# A minibinder against an Actinomycetes transcriptional repressor

The starting design is a 79-residue minibinder that lays one strand and one helix against its target, a transcriptional repressor from Actinomycetes. All structures and binding changes described here are computed predictions, not experimental observations.

Target sequence: MTDADETPVLRMTKQRTAILDALAGTDEFRSAQAWHDMLRHDGSSVGLATVYRSLQALSESGQVDAVVTPSGETLYRRCGALDEHHHHLRCRVCGTAEDIEVPEFEEWATRIAKERGFERMDHTVEITGVCAACAAKGH

Starting design: GPLRFVETVVRLRAKSGIDIAFRYTAWVREERDPLLAALDSAELLFRAAREAGIRDTTTEIEIREGRRVDRYRVKLPGQ

The two are predicted to dock like this:
């Protein structure tokens, strides 16, 4: 007797757990290559093909968001639907992002979803400028 | 009708360098036009930016459905 009927969804592996932990450290979309580079920097021996296959499987299970750029490259991040809404203030110089609360946009998004018949809507606001640290350096 | 996953980004860019990206995703019935919602979102975002003192803005909308990506450069009233 097995749980084989749940097996095709996904099984967590040690390598897959490491990938999810890396994704949990940032809200940025990155390529499989960039995630692989980050894991190697942190001492992992995981191969690029394993990272790619793991990200695809996690995306199919809804644990990872995947978007395709205009150039056809797929980028991945931890799925926002598993977390609360992410609203960010980002520095365009250093890439640092801070979470912010924007309740006016929550109300706005709810109204638009109702008016246009959207289902399972998820949304994010990101405001980009120069952080105080980068501005102090003359940026 | 059947549902399709749509990702939309409404982006306002100010001459000052401020960049506002409102991203949303939803499951949308096939007969619905996601551009209409995006235009409504763009007008609200533009109004909010004006009230916050962010001026000299341009608007771009990107709508993604799987491999299809549609991009629109939009001139809103008052831009």
């Amino acid at each position: 007797m097995t749980d084989a009927d749940e097996t095709p969804v996904l099984r967590m592996t040690k390598q897959r757990t490491a990938i999810l932990d890396a994704l949990a450290g940032t809200d940025e979309f990155r390529s499989a290559q960039a995630w692989h580079d980050m894991l190697r920097h942190d001492g992992s021996s995981v191969g690029l093909a394993t990272v790619y296959r793991s990200l695809q499987a996690l995306s199919e299970s809804g644990q990872v968001d995947a978007v395709v750029t205009p150039s056809g490259e797929t980028l991945y991040r931890r799925c926002g639907a598993l977390d609360e809404h992410h609203h960010h203030l980002r520095c365009r110089v250093c890439g640092t992002a801070e979470d912010i609360e924007v309740p006016e946009f929550e109300e706005w998004a709810t109204r638009i979803a109702k008016e246009r018949g959207f289902e399972r809507m998820d949304h994010t606001v990101e405001i980009t400028g120069v952080c105080a640290a980068c501005a102090a350096k003359g940026h | 009708g059947p549902l399709r996953f749509v990702e939309t980004v409404v982006r306002l860019r100010a001459k000052s360098g401020i960049d506002i990206a409102f991203r949303y995703t939803a499951w949308v019935r096939e007969e619905r036009d996601p551009l209409l919602a995006a235009l409504d979102s763009a007008e609200l975002l533009f109004r909010a930016a004006r009230e916050a003192g962010i001026r000299d803005t341009t608007t771009e909308i990107e709508i993604r459905e799987g491999r299809r990506v549609d991009r629109y450069r939009v001139k809103l009233p008052g831009q």

The binder's second strand pairs with a target strand. Binder residues D19, A21, R23, T25 and W27 form backbone hydrogen bonds with target residues T128, E126, T124, D122 and E119, respectively. Between these rungs, the binder's I20, F22, Y24 and A26 rest on a surface that includes the target's I127, V125, H123, M121 and F118.

The binder's first helix lies alongside. Its S41, L44 and L45 gather around target W108, while its D40 forms a salt bridge with target R116. Each variant is made from the best design so far and compared with it.

## The paired strand and the loop beyond it

R to Y at position 23 is predicted to weaken binding, so the starting design stands. Binder R23 pairs with target T124 through its backbone, which tyrosine could in principle also do. The variant cannot be placed reliably on the target, however, so its contacts offer no explanation.

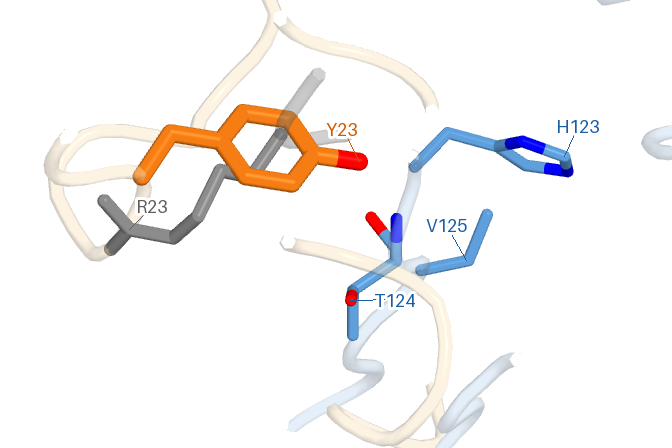
R to Y at position 23, overlaid on the earlier pose, with the old side chain gray, the new one orange and target H123, T124 and V125 blue. Each close-up shows one of several predicted models, with close polar atoms joined by dashes; a bond that most other predictions lack is treated as absent in the text.

R to E at position 32 is expected to enhance affinity, and this variant becomes the best design so far. The arginine in this binder loop only grazes target R116, whereas glutamate lies against it and forms a salt bridge. Replacing a like charge with an opposite one probably accounts for the gain.

Neighboring contacts shift too. Binder D40 leaves target R116 and now engages W108, R111 and I112, while binder L36 settles against R116. On the strand, binder F22 reaches target F105, and binder Y24 trades target F118 for W108.

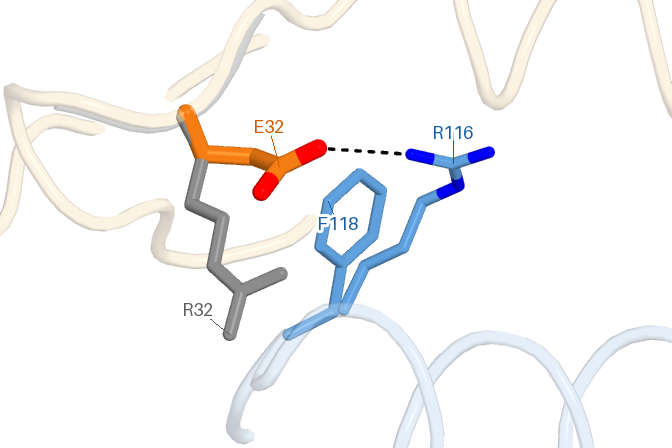
R to E at position 32 beside target R116 and F118, with the old binder overlaid on the new pose.

## The helix and loop facing the target helix

S to N at position 41 is predicted to weaken binding greatly, and serine stays. This small side chain on the binder helix sits against target W108. No dependable pose emerges for asparagine, though its larger polar amide may be hard to accommodate beside the ring.

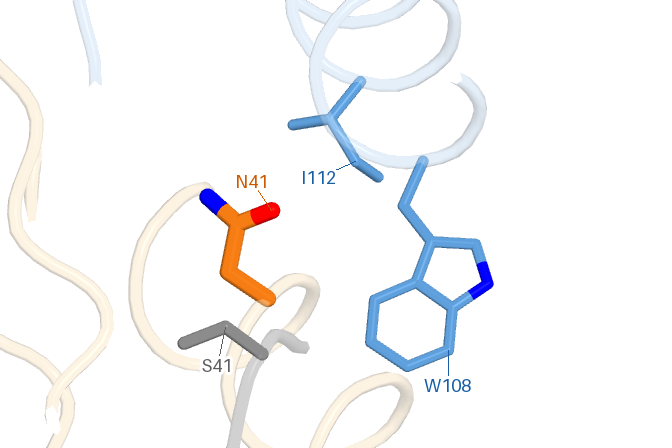
S to N at position 41, with target W108 and I112.

D to W at position 40 is expected to reduce affinity and is not kept. The binder's aspartate makes a hydrogen bond to target W108 and a salt bridge with R111. Tryptophan lies against target R111, I112 and E115 but makes neither polar link, and binder L36 and L44 lose contact with target R116 and E104, respectively. Added bulk seems a poor exchange for matched polar partners.

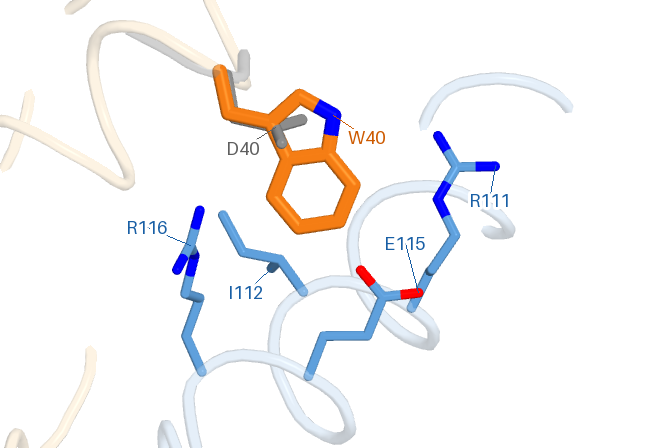
D to W at position 40 near target R111, I112, E115 and R116, shown in the new pose.

A large loss of affinity is predicted for E to D at position 32, so glutamate remains. Aspartate keeps the negative charge but is one methylene shorter. It may fall short of the salt bridge that glutamate makes with target R116, although without a trustworthy pose this is only an inference.

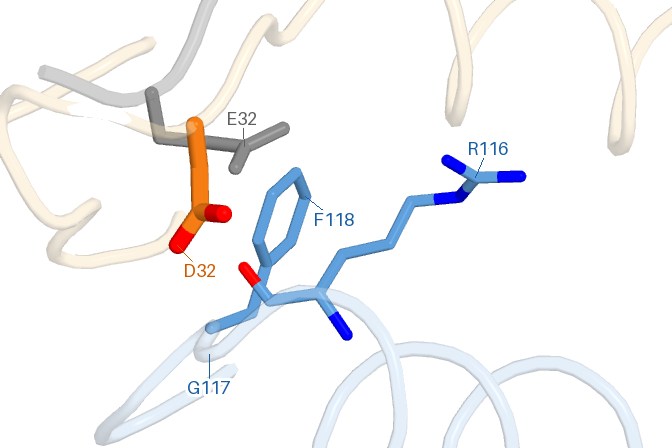
E to D at position 32, with target R116, G117 and F118.

S to F at position 41 is predicted to weaken binding and is set aside. Where serine touches target W108, phenylalanine meets A109, I112, F118 and M121. Other contacts form nearby, but binder F22 and Y24 both lose target W108, and binder E32 loses its salt bridge. The ring appears to rearrange the interface, and both substitutions here suggest a site suited to a small residue.

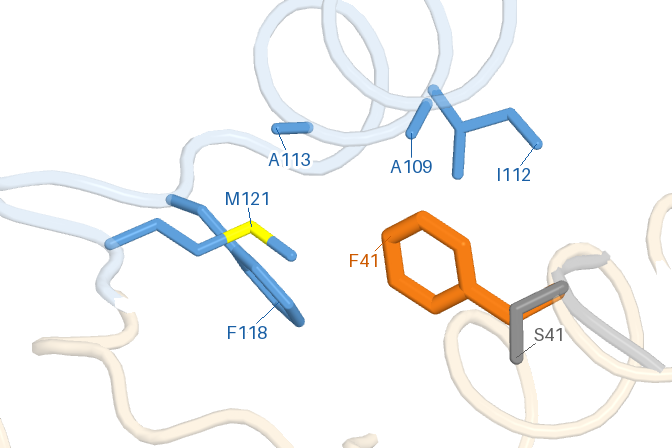
S to F at position 41 among target A109, I112, F118 and M121, shown in the new pose.

D to M at position 40 is expected to reduce affinity sharply, so aspartate is retained. Methionine preserves the contact with target I112 but gives up the hydrogen bond to W108 and the salt bridge with R111. A new contact between binder L3 and target E119 apparently cannot compensate. As with tryptophan, the missing polar links are the likely cost.

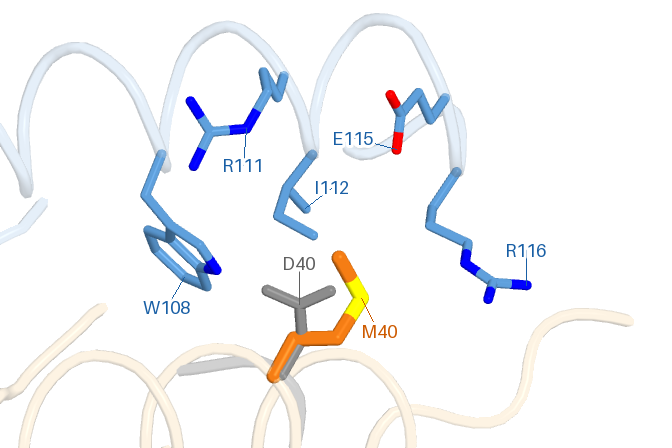
D to M at position 40, with target W108, R111 and I112.

## Along the sheet and around the rim

R to K at position 29 leaves predicted binding about the same, and arginine stays. At this end of the binder's second strand, either residue only brushes target G117. Exchanging one long, positive side chain for another changes little that the target encounters.

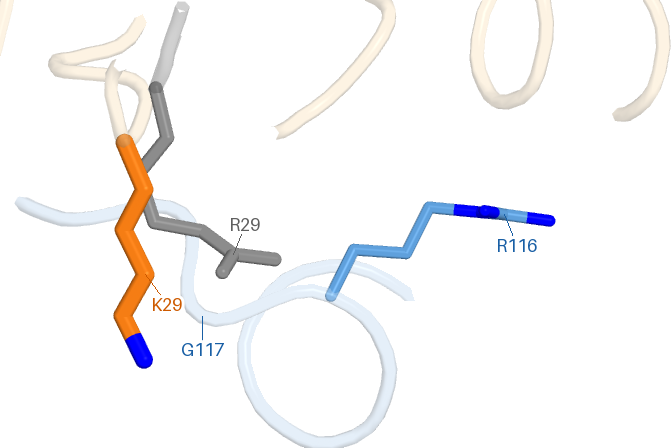
R to K at position 29, with target R116 and G117.

L to Y at position 3 is expected to have little effect on affinity and is not adopted. Leucine, on the binder's first strand, is at the limit of contact with target E119 and R120. Tyrosine rests more fully on E119, but covering this charged loop residue seems to be worth little.

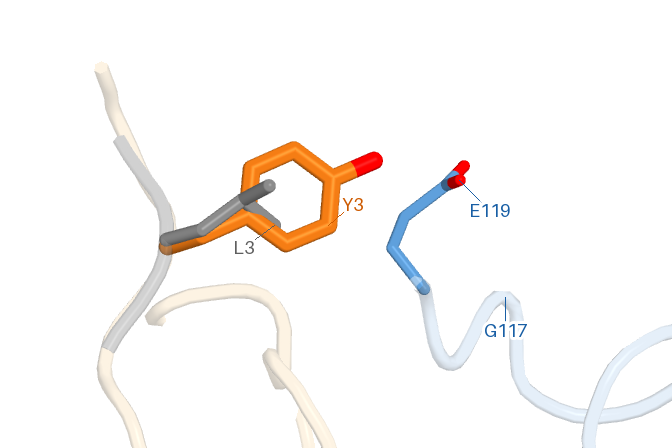
L to Y at position 3 near target G117 and E119, shown in the new pose.

R to N at position 23 is predicted to weaken binding severely and is discarded. No reliable pose shows what becomes of the backbone pairing with target T124. Asparagine is generally a poor strand former, but tyrosine is a good one and also fares worse than arginine. Arginine's length or charge may therefore matter in a way its contacts do not reveal.

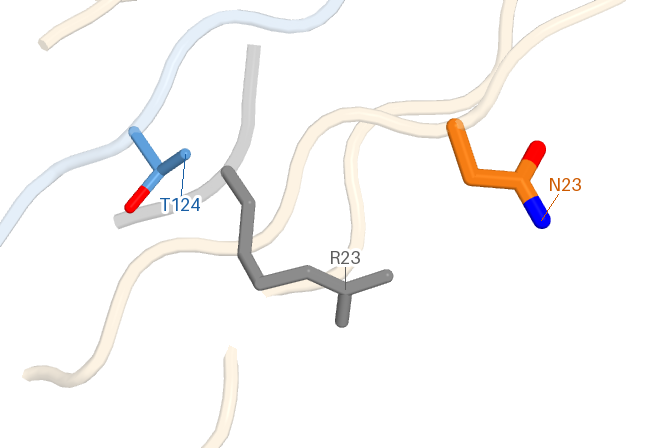
R to N at position 23 beside target T124, overlaid on the earlier pose.

With E to Q at position 51, expected affinity is essentially unchanged, and glutamate stays. This binder helix residue sits near the like charge of target E104. Glutamine removes that pairing but finds no lasting contact of its own, which suggests that any repulsion here is mild.

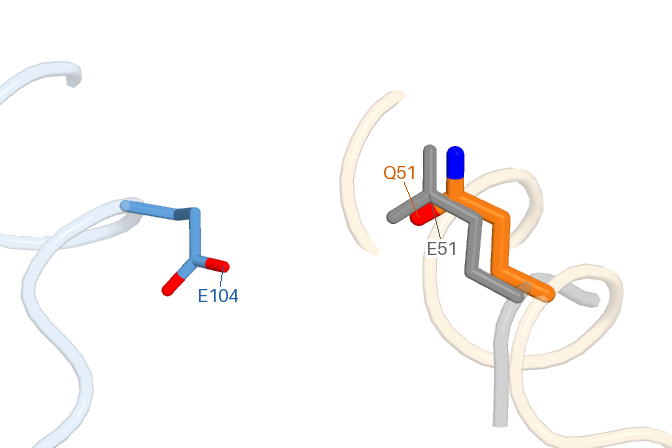
E to Q at position 51, with target E104.

## Beside the target loop

A to L at position 26 is expected to reduce affinity greatly, so alanine is kept. This binder strand residue nestles against target F118 and M121. Leucine suits those hydrophobic neighbors chemically but may be too large for the space. The variant has no convincing placement, so crowding remains a guess.

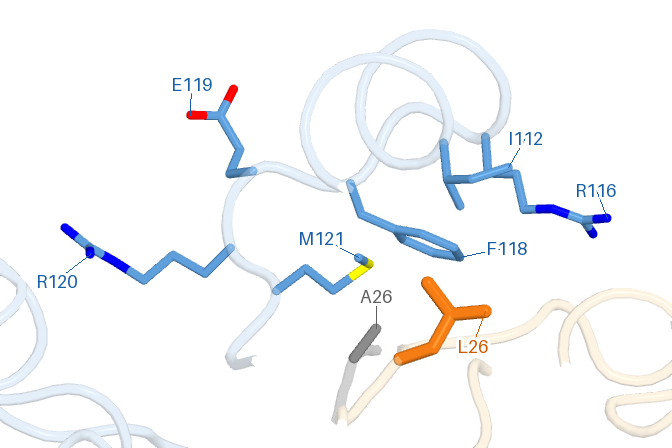
A to L at position 26, with target residues including F118 and M121.

R to P at position 29 is predicted to strengthen binding, and proline joins E32 in the best design so far. Arginine only skims target G117, whereas proline sits against both G117 and F118. Binder L3 also closes onto target E119. The compact ring probably fits this loop better than arginine or lysine does, and its restricted backbone may steady the end of the strand.

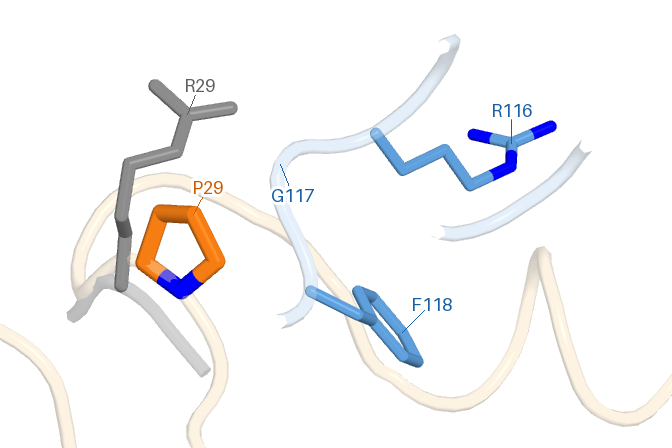
R to P at position 29, with target R116, G117 and F118.

L to M at position 3 makes no appreciable difference to predicted binding, and leucine remains. Both binder side chains lie against target E119, so methionine's extra flexibility appears to offer nothing new.

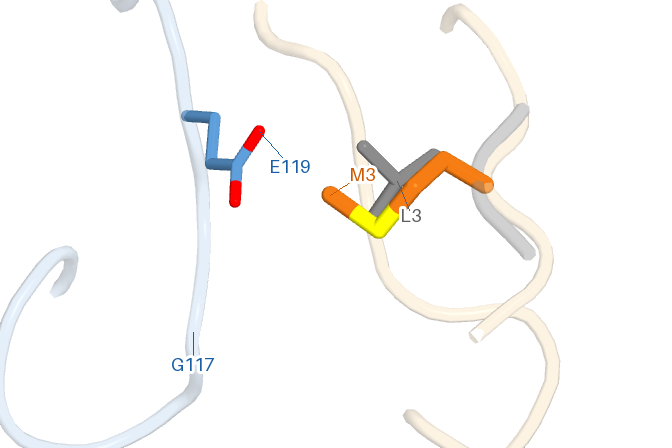
L to M at position 3 near target G117 and E119, shown in the new pose.

## The center of the interface and its flanks

A to N at position 21 is expected to leave affinity about where it is, and it is not carried forward. The binder's backbone hydrogen bond with target E126 persists with either residue. This rung seems to depend on the main chain, and it tolerates the asparagine that position 23 does not.

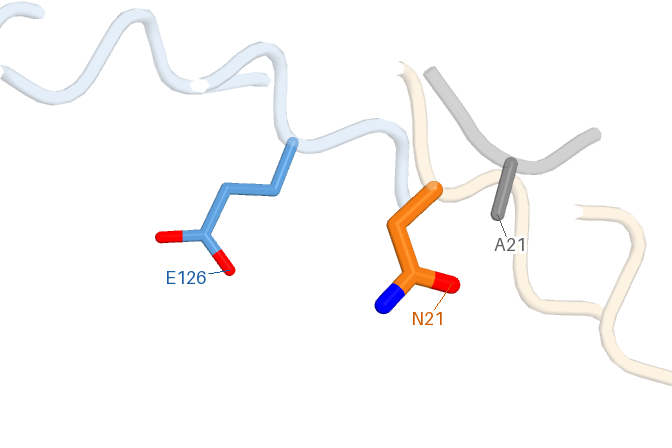
A to N at position 21, with target E126.

D to N at position 40 is predicted to weaken binding, so aspartate stays. Asparagine has nearly the same shape and forms hydrogen bonds with target W108 and R111, but being neutral it cannot keep the salt bridge. Binder L36 also loses target R116. Taken with tryptophan and methionine, this close comparison points to the value of the negative charge itself.

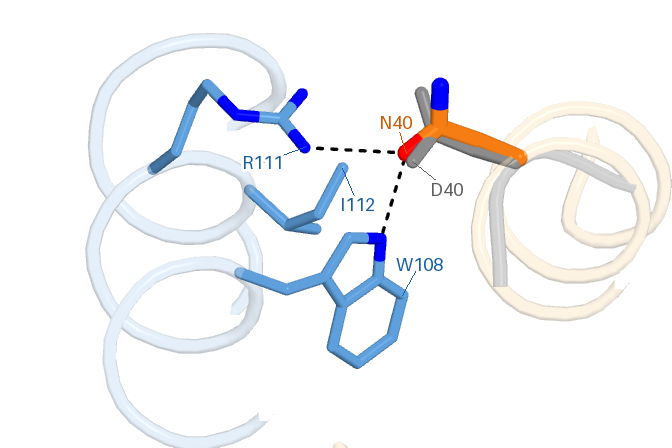
D to N at position 40 beside target W108, R111 and I112, shown in the new pose.

F to H at position 22 is expected to enhance affinity greatly, making this variant the best design so far. Histidine keeps phenylalanine's contacts with target F105, W108, H123 and V125 and adds a hydrogen bond to H123. Elsewhere, binder D40 regains target I112 and binder Y24 loses target M121. The likely advantage is a ring that still fills the site while giving the target's histidine a polar partner.

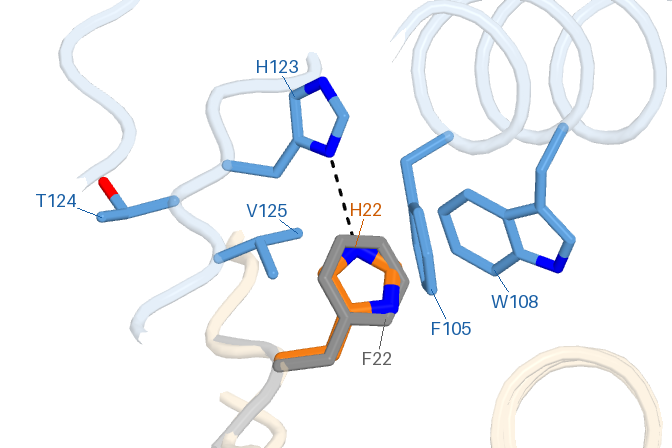
F to H at position 22 among target F105, W108, H123 and V125, shown in the new pose.

L to M at position 3, now in a binder carrying H22, again leaves predicted binding about level and is not kept. Either residue touches target E119, and the change at the center seems not to alter what this edge accepts.

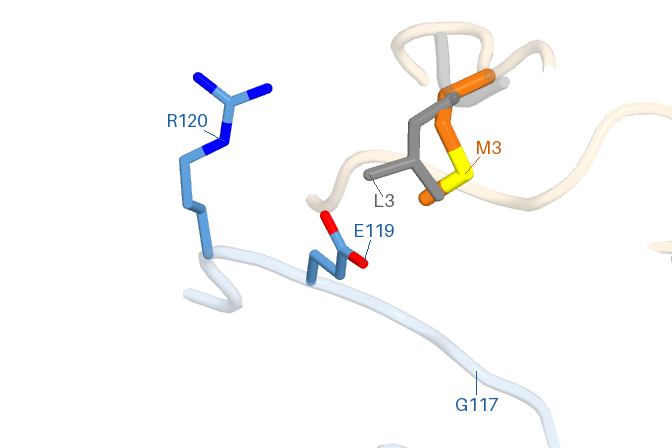
L to M at position 3, with target G117, E119 and R120.

No clear change in affinity is expected from A to L at position 48, so alanine remains. On the binder helix, alanine makes no persistent contact with the target, while leucine reaches target E104 and F105. The contacts do not explain why this added packing brings no benefit.

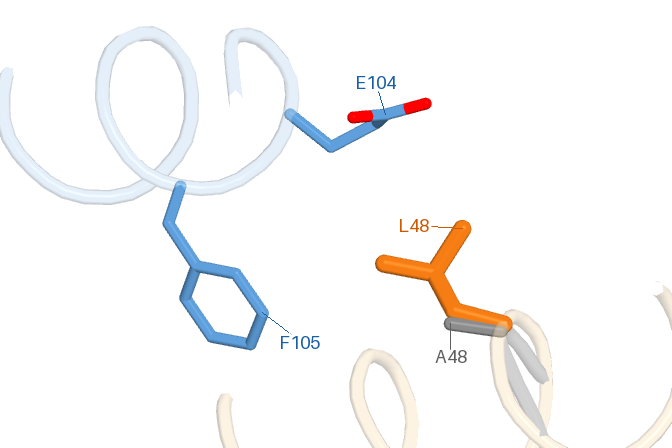
A to L at position 48 beside target E104 and F105, shown in the new pose.

## The interface as a whole

The best design overall carries R to E at position 32, R to P at position 29 and F to H at position 22. It is predicted to bind far more strongly than the starting design, and its interface is modelled with confidence.

Final design: GPLRFVETVVRLRAKSGIDIAHRYTAWVPEEEDPLLAALDSAELLFRAAREAGIRDTTTEIEIREGRRVDRYRVKLPGQ

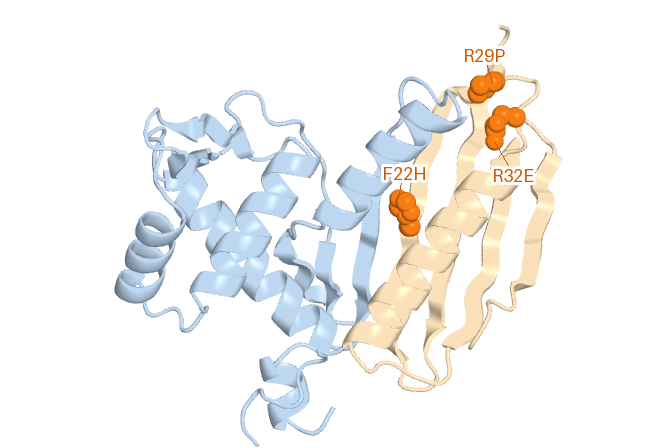
The final complex, with the target pale blue, the binder pale orange and the side chains that differ from the start as orange spheres.

The predictions favor a binder whose strand, from position 19 to 27, pairs with the target's backbone while its helix covers target F105 and W108. At binder position 22 they prefer histidine, which both fits among the aromatic residues and forms a hydrogen bond with target H123. At position 29 they prefer proline against target G117 and F118. They also favor acidic partners for two target arginines: glutamate at binder position 32 for R116, and aspartate at position 40 for R111 and the nearby W108.

The same predictions argue against enlarging binder A26 or S41, shortening E32, removing the charge of D40, or replacing R23 with tyrosine or asparagine. Binder positions 3, 21, 48 and 51 tolerate the substitutions tried but gain nothing clear from them. On this target, modelled affinity responds more to close fit and well-placed polar partners than to added bulk.